Biochemist: The target is an ABC transporter domain-containing protein from Lachnospiraceae, possibly just one domain: MNINGPELGMIFQFAGSSFCPVRKIGTQLYEVVKAHKDISKEEFHSQVNELLDKLGFEDTVRILESYPNELSGGMQQRVGIVAAMLLNPKVLLADEPTSAMDVTIQKQAVEEMLKVRDVFGTSIILVTHNIGVVNAMADNLLVLRHGHIVEMGKTDDVINNPSEDYTKKLMEAVPRIKVSN

The starting minibinder has 94 residues: PRSFEEILRELLEENRPEDPEETAEVIHEALVEFAREQRFDPDLQRALASEPVRRLFLEAEGSPIVLLAPDGRLAIAVYFDEDGAILAFSDRAR

Folding the sequences together gives this model.
């Protein structure tokens, strides 16, 4: 059984240097797909353009003809998601970089992952630093301290009306939890 | 089948974790067991139990880990500080 087949896609770090800087984006993406299946350049371009369109990209020809450093950090991240989706994986594992990224770019990454889930039905395991976006999706919060559950309840209740002192202090230390996105 | 909270409570009692790494192992084990009992897609179950995902939990140290299932189940985020963690979850379809 092949564990590394197209059913499990992996995204590692998309802020910065995931792509080879001296090669066009489209060329690198074609090489990824060609390594896994017999596909012509014409067929590849049709498939990648459809994928880009479903994910809401504009100027797809320009993006594929660009070098990585000609794209913004946010666009490089979005293109990296396209790369991971080229083989239509059932599960996507994504690890977001922690350095040099601002919270706006982190939020965009989570929003793109939600779009991938909704449009393609893909399961996603994501490491992200923007917990505020995730809290907007979650119904419940559970707070642990030293291996014990100290508080649990509906997300809005725990965030806005915490009952335990530890929870109150934690909510003061992580203001992003209170910000709705 | 047991809820994620029920599984987590039981594993916390059994293992009594004392530091962030032990706590992360318990949370990861609870997640794997929850996905099995809820009969999640076999590919998702295998990915959750895999060594790369286990290492994410053990090496995250303050970085949230999120699971986003297609039907809205299992949106788990974990935030570690020095003393504990916050878990944000939904175990029902949207």
């Amino acid at each position: 059984m092949n564990i590394n087949g197209p059913e499990l896609g992996m995204i590692f770090q998309f802020a910065g240097s995931s792509f080879c800087p001296v090669r066009k984006i489209g060329t690198q993406l074609y090489e990824v797909v060609k390594a896994h299946k017999d596909i012509s350049k014409e067929e590849f371009h049709s498939q990648v353009n459809e994928l880009l369109d479903k994910l809401g990209f504009e100027d797809t020809v320009r993006i594929l003809e660009s070098y990585p450093n000609e794209l913004s950090g946010g666009m490089q991240q979005r293109v990296g998601i396209v790369a991971a989706m080229l083989l239509n994986p059932k599960v996507l594992l994504a690890d977001e970089p922690t350095s040099a990224m601002d919270v706006t770019i982190q939020k965009q990454a989570v929003e793109e992952m939600l779009k991938v889930r909704d449009v393609f039905g893909t399961s996603i395991i994501l490491v992200t630093h923007n917990i505020g976006v995730v809290n907007a999706m979650a119904d419940n919060l559970l707070v642990l301290r030293h291996g014990h559950i100290v508080e649990m309840g509906k997300t809005d209740d725990v965030i806005n009306n915490p009952s335990e002192d530890y929870t109150k202090k934690l909510m003061e230390a992580v203001p992003r939890i209170k910000v709705s996105n | 089948p047991r809820s994620f909270e029920e599984i987590l409570r039981e594993l916390l009692e059994e293992n009594r974790p004392e530091d962030p790494e032990e706590t992360a192992e318990v949370i990861h084990e609870a997640l794997v067991e929850f996905a099995r009992e809820q009969r999640f897609d076999p590919d998702l179950q295998r990915a959750l139990a895999s060594e790369p995902v286990r290492r994410l939990f053990l090496e995250a140290e303050g970085s949230p880990i999120v699971l986003l299932a297609p039907d809205g189940r299992l949106a788990i985020a974990v935030y570690f500080d020095e003393d504990g963690a916050i878990l944000a979850f939904s175990d029902r379809a949207r």

Where does it sit?

Structural biologist: On a largely hydrophobic surface, pairing with the target's backbone along Ile124 to Thr128 and Asp139 to His146. All structures and binding outcomes here are computational estimates, not measurements. Swapped residues are always the binder's, and their contact partners the target's.

Biochemist: What does the first round, Asp43→Ala with Ser63→Ile, do?

Structural biologist: Asp43 touches Lys90 near the like-charged Glu7, while Ser63 grazes Val127 and His129. The pair is expected to help and becomes the parent sequence, the basis for further swaps. Ala43 meets Glu7 and Lys90, and Ile63 rests against Val127 and His129. Reduced repulsion and added packing could both contribute.

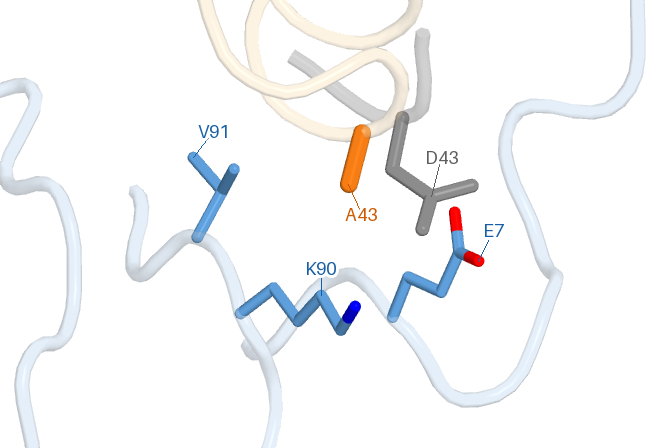
Asp43→Ala near target Glu7 and Lys90, with the old side chain gray, the new orange and target residues blue. In every panel, a dashed line is a polar contact in that particular model; some don't hold up in repeat predictions, and the text doesn't count them.

Biochemist: Ser50→Ile with Asp83→Ser?

Structural biologist: Ser50 touches Ile3; Asp83 salt-bridges Arg145 and contacts His146 and Tyr166. This ranks far worse, so the parent stays. Ile50 only brushes target Leu8, and Ser83 keeps just a backbone hydrogen bond to His146. Losing the salt bridge probably matters.

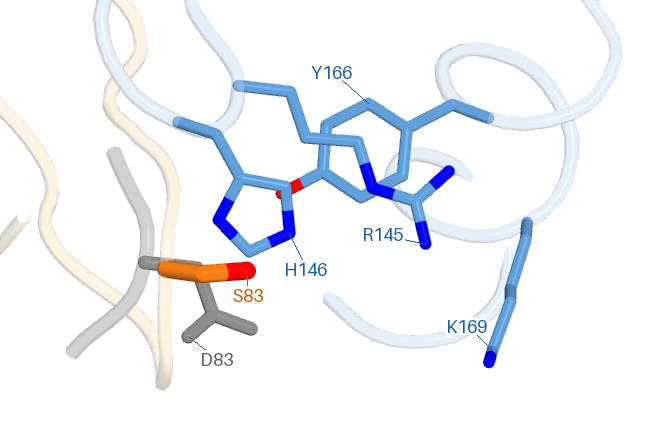
Asp83→Ser near target Arg145, His146 and Tyr166.

Biochemist: How about Glu5→Arg with Leu68→Phe?

Structural biologist: Glu5 touches Met152, and Leu68, on the first strand, packs and pairs with Ile124. The swaps are predicted to weaken binding greatly. Arg5 retains Met152 and Phe68 adds Leu114 and Met137, but binder Val66 loses Ile131. The ring may disturb neighboring packing.

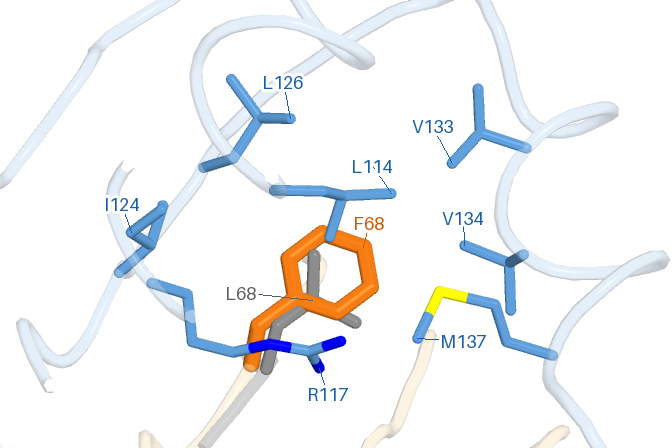
Leu68→Phe near target Leu114, Ile124 and Met137.

Biochemist: Ile63→Thr, Leu67→Ile and Ser90→Leu together?

Structural biologist: Ile63 contacts Val127 and His129, Leu67 contacts Ile125, and Ser90 skims Asp139. The trio ranks worse. Those partners persist, so the cause is unclear, though binder Ala43, Leu44 and Pro52 lose contacts.

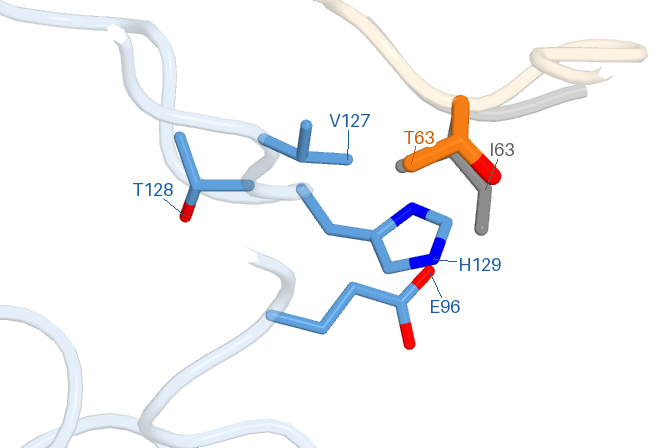
Ile63→Thr near target Val127 and His129.

Biochemist: And Leu68→Gln with Ile86→Leu?

Structural biologist: Leu68 lies against Ile124; Ile86, on the third strand, against Val143, Leu170 and Ile177. This is expected to hurt. Gln68 hydrogen-bonds to Arg117 and touches Leu114 and Met137, while Leu86 meets Leu141 and Leu170. Placing an amide among hydrophobic groups may cost more than its bond repays.

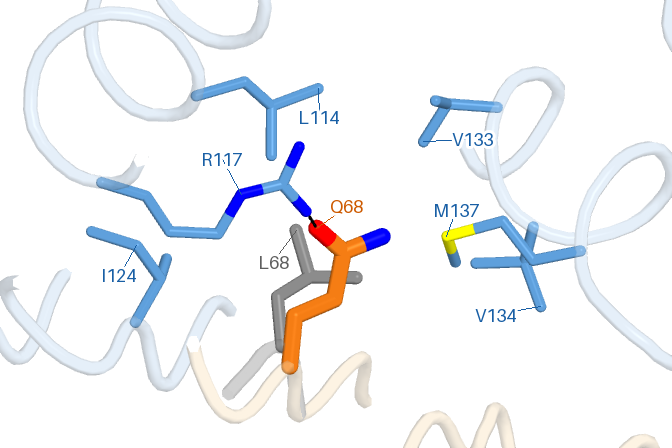
Leu68→Gln near target Leu114, Arg117 and Met137.

Biochemist: What of Ile27→Val with Pro52→Arg?

Structural biologist: Both are helical positions, Ile27 touching Leu144 and Pro52 touching Ile3. The result ranks better and becomes the parent sequence. Val27 eases off Leu144, Arg52 lies against Leu93, and binder Arg92 gains a salt bridge to Asp139. Arginine's long hydrocarbon stem may supply packing, though neither swap is isolated.

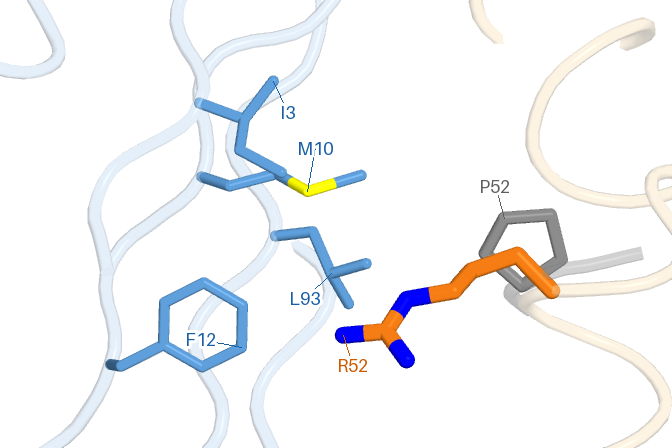
Pro52→Arg near target Ile3 and Leu93.

Biochemist: Glu5→Asn with Leu68→Ile?

Structural biologist: The old residues touch Met152 and Ile124, respectively. This is expected to be a much weaker binder. Asn5 keeps Met152; Ile68 trades packing against Ile124 for Leu114, Arg117 and Met137; and binder Arg92 loses its bridge. Branching near the backbone may fit position 68 poorly.

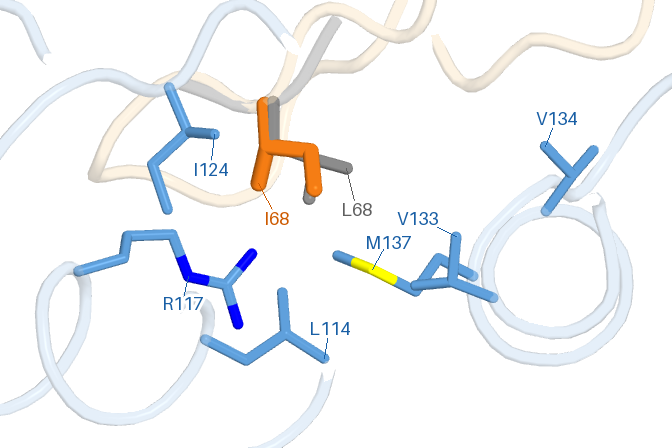
Leu68→Ile near target Leu114, Arg117 and Ile124.

Biochemist: What happens with Gly62→Lys and Tyr79→Leu?

Structural biologist: Gly62, in a loop, grazes His129, and Tyr79, on the second strand, covers Val174. The pair ranks far worse. Neither replacement holds a lasting contact. Leucine may lack the reach, or the loop may need glycine's flexibility.

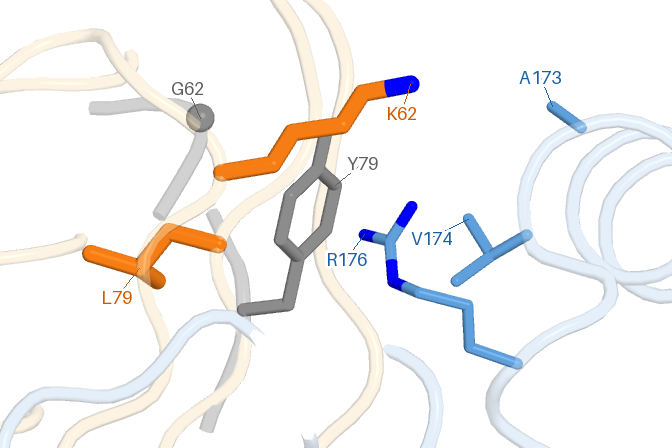
Tyr79→Leu and Gly62→Lys, with target Ala173, Val174 and Arg176.

Biochemist: Arg46→Trp with Ala47→Pro?

Structural biologist: In the third helix, Arg46 salt-bridges Glu7 and Ala47 touches Val91. These swaps are expected to hurt badly. Trp46 finds no stable partner, while Pro47 stays against Val91. Besides the lost bridge, proline lacks a backbone NH and may distort the helix.

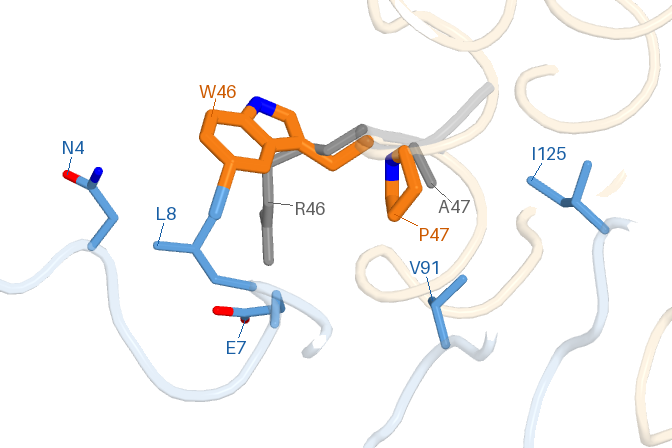
Arg46→Trp and Ala47→Pro near target Glu7 and Val91.

Biochemist: And Arg52→Lys with Ala85→Asn?

Structural biologist: Arg52 touches Leu93, and Ala85 pairs with Leu144's backbone. Binding is predicted to weaken sharply. Lys52 adds Met10 and Asn85 presses against Leu144, but binder Tyr79 loses Val174. Crowding at position 85 is one possible cause.

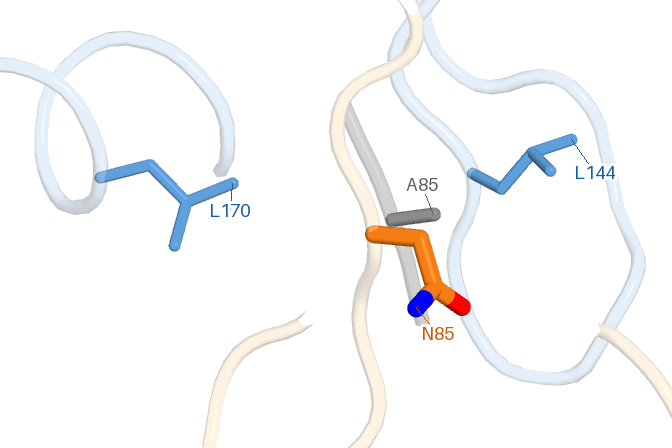
Ala85→Asn near target Leu144 and Leu170.

Biochemist: Pro17→Asp with Arg46→Tyr?

Structural biologist: Pro17 touches Gly147, and Arg46 bridges to Glu7. This ranks about the same, and the parent stays. Neither replacement keeps a partner, though packing appears elsewhere. The bridge seems dispensable, which points toward proline as the previous problem in that helix.

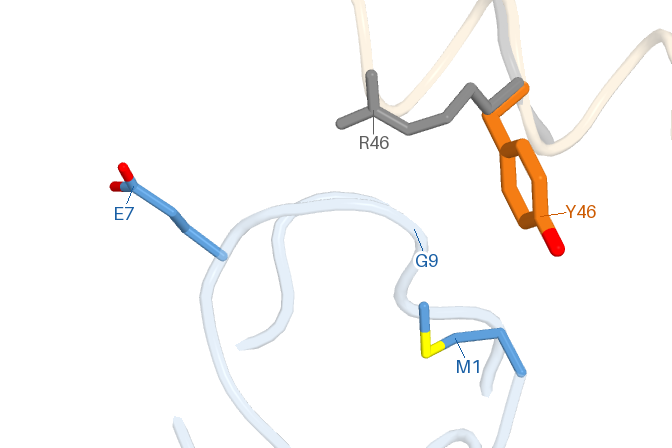
Arg46→Tyr near target Glu7.

Biochemist: How do Ile86→Val and Phe89→Val fare?

Structural biologist: Ile86 contacts Leu141, Val143 and Leu170; Phe89 lies against Asn140 and Leu142. They rank far worse as valines. Val86 touches Leu170 and Met171, while Val89 keeps its backbone bonds but stops packing against Asn140. Smaller side chains probably leave this surface underfilled.

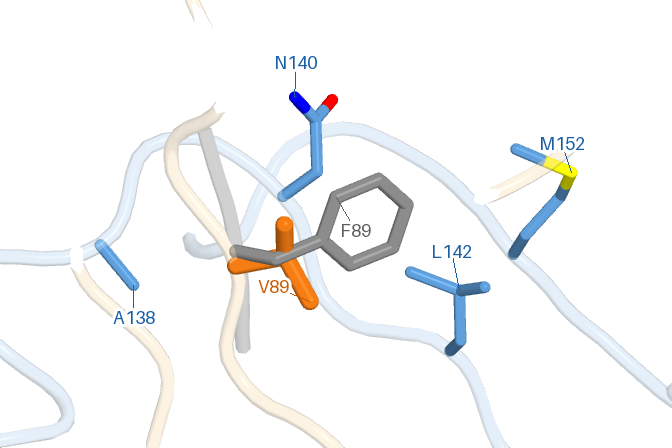
Phe89→Val near target Asn140 and Leu142.

Biochemist: What about Glu5→Leu, Leu44→Tyr and Phe89→Val?

Structural biologist: Glu5 touches Met152; Leu44, Val91 and Ser123; Phe89, Asn140 and Leu142. A much weaker binder is expected. Leu5 adds Leu142 and Tyr44 keeps the same partners, but Val89 again loses packing and binder Leu8 again leaves Leu142. That repetition implicates the missing ring without proving it responsible.

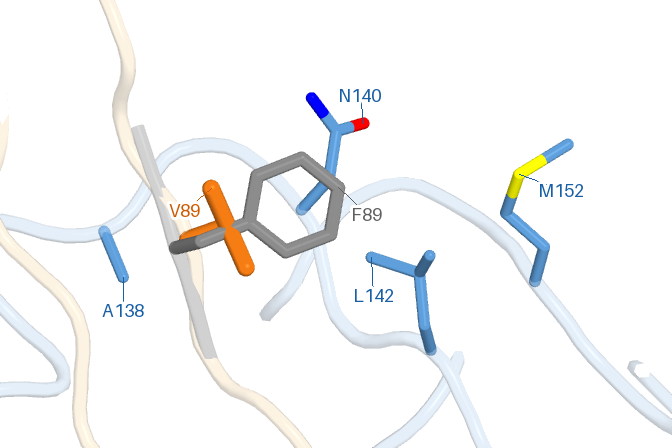
Phe89→Val with target Asn140, Leu142 and Met152.

Biochemist: Ile63→Phe with Ala85→Val?

Structural biologist: Ile63 rests on Val127 and His129, and Ala85 pairs with Leu144. This is predicted to weaken binding substantially. Phe63 adds Glu96 and Val85 packs against Leu144, but binder Asp81 loses Tyr166. Either larger residue might displace its neighbors.

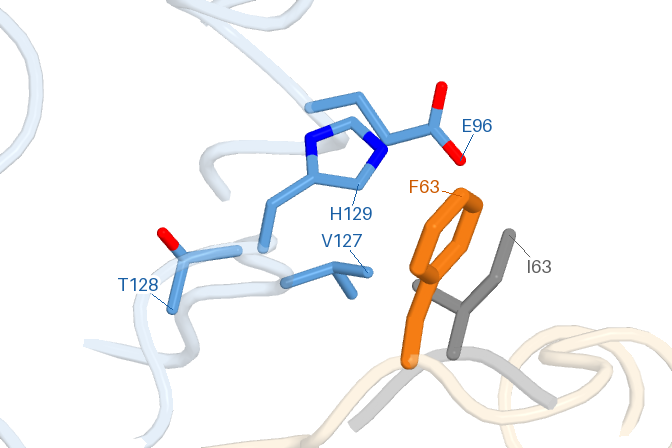
Ile63→Phe near target Glu96, Val127 and His129.

Biochemist: And Leu68→Ser with Gly84→Gln?

Structural biologist: Leu68 pairs with Ile124, and Gly84's backbone hydrogen-bonds to Tyr166. This round ranks far worse. The binder shifts, Ser68 merely brushes Ser123, and Gln84 has no consistent partner. Both backbone interactions vanish, probably loosening the strands' hold.

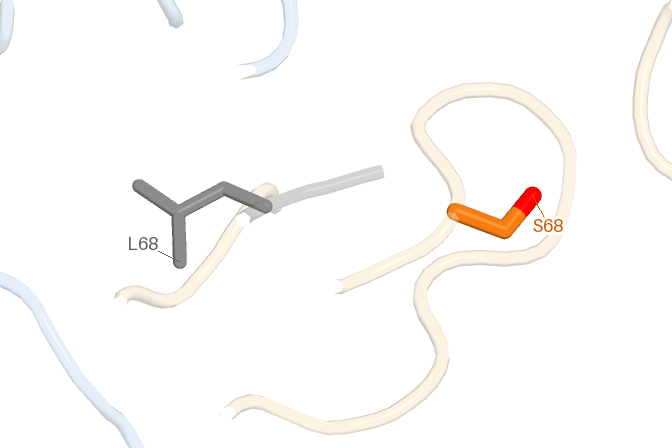
Leu68→Ser, with the old binder overlaid on the new pose and no target residue near enough to draw.

Biochemist: Ala85→Val with Arg92→Glu?

Structural biologist: Ala85 pairs with Leu144, and Arg92 salt-bridges Asp139. The swaps are expected to hurt considerably. Val85 adds packing against Leu144, but Glu92 hardly reaches Asp139, and binder Asp83 loses a hydrogen bond to His146. Charge reversal and crowding are both plausible causes.

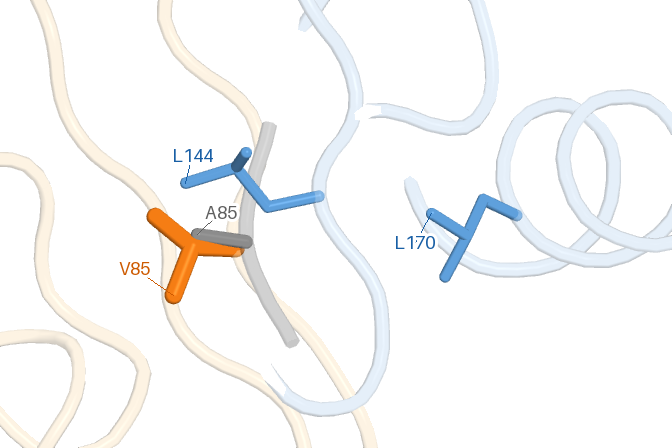
Ala85→Val near target Leu144 and Leu170.

Biochemist: What of Leu58→Glu, Asp81→Thr and Phe89→Trp?

Structural biologist: Leu58 has no regular partner; Asp81 engages Tyr166, Lys169 and Leu170; Phe89 covers Asn140 and Leu142. The trio is predicted to strengthen binding and becomes the parent sequence. Glu58 stays free and Thr81 makes only glancing contact, while Trp89 also reaches Leu141 and Met152. The broader ring is a likely contributor, though its effect is not isolated.

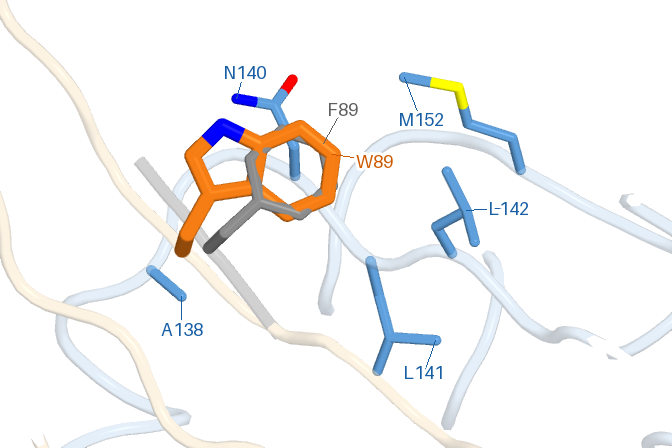
Phe89→Trp near target Leu141, Leu142 and Met152.

Biochemist: Ala47→Ser with Leu68→Arg?

Structural biologist: Ala47 touches Val91, and Leu68 touches Leu114 and Ile124. This ranks far worse. Ser47 only skims Val91, and Arg68 sits near the like-charged Arg117, suggesting repulsion on top of lost packing.

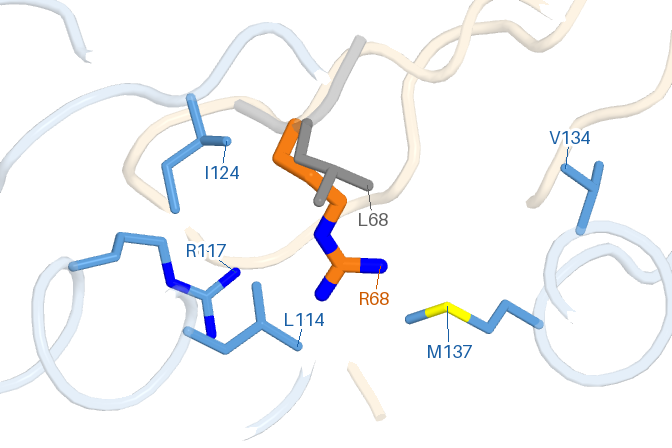
Leu68→Arg near target Leu114, Arg117 and Ile124.

Biochemist: Which design ranks best overall?

Structural biologist: The one carrying Ile27→Val, Asp43→Ala, Pro52→Arg, Leu58→Glu, Ser63→Ile, Asp81→Thr and Phe89→Trp. It ranks far better than the start, with a confidently predicted interface: PRSFEEILRELLEENRPEDPEETAEVVHEALVEFAREQRFDPALQRALASERVRRLFEEAEGIPIVLLAPDGRLAIAVYFTEDGAILAWSDRAR

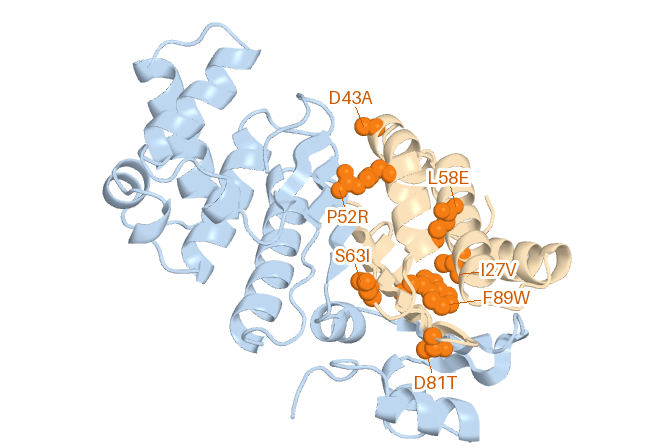
The final complex, target pale blue and binder pale orange, with side chains changed from the start as orange spheres.

Biochemist: So what does this target want from a binder?

Structural biologist: The predictions favor backbone pairing supported by closely fitted hydrophobic side chains. On the binder, that means leucine at 68, tyrosine at 79, isoleucine at 86 and a large aromatic at 89. They also favor Asp83 facing target Arg145, and small residues at 84 and 85. Ala43, Arg52 and Ile63 accompany gains, although Ile63's contacts fade in the final model.

Because swaps come in groups, these preferences are inferences. The predictions argue against replacing Leu68, shrinking 86 or 89, enlarging 85, putting proline at 47, or setting like charges beside target Glu7, Arg117 or Asp139. Extra contacts alone do not ensure a better rank.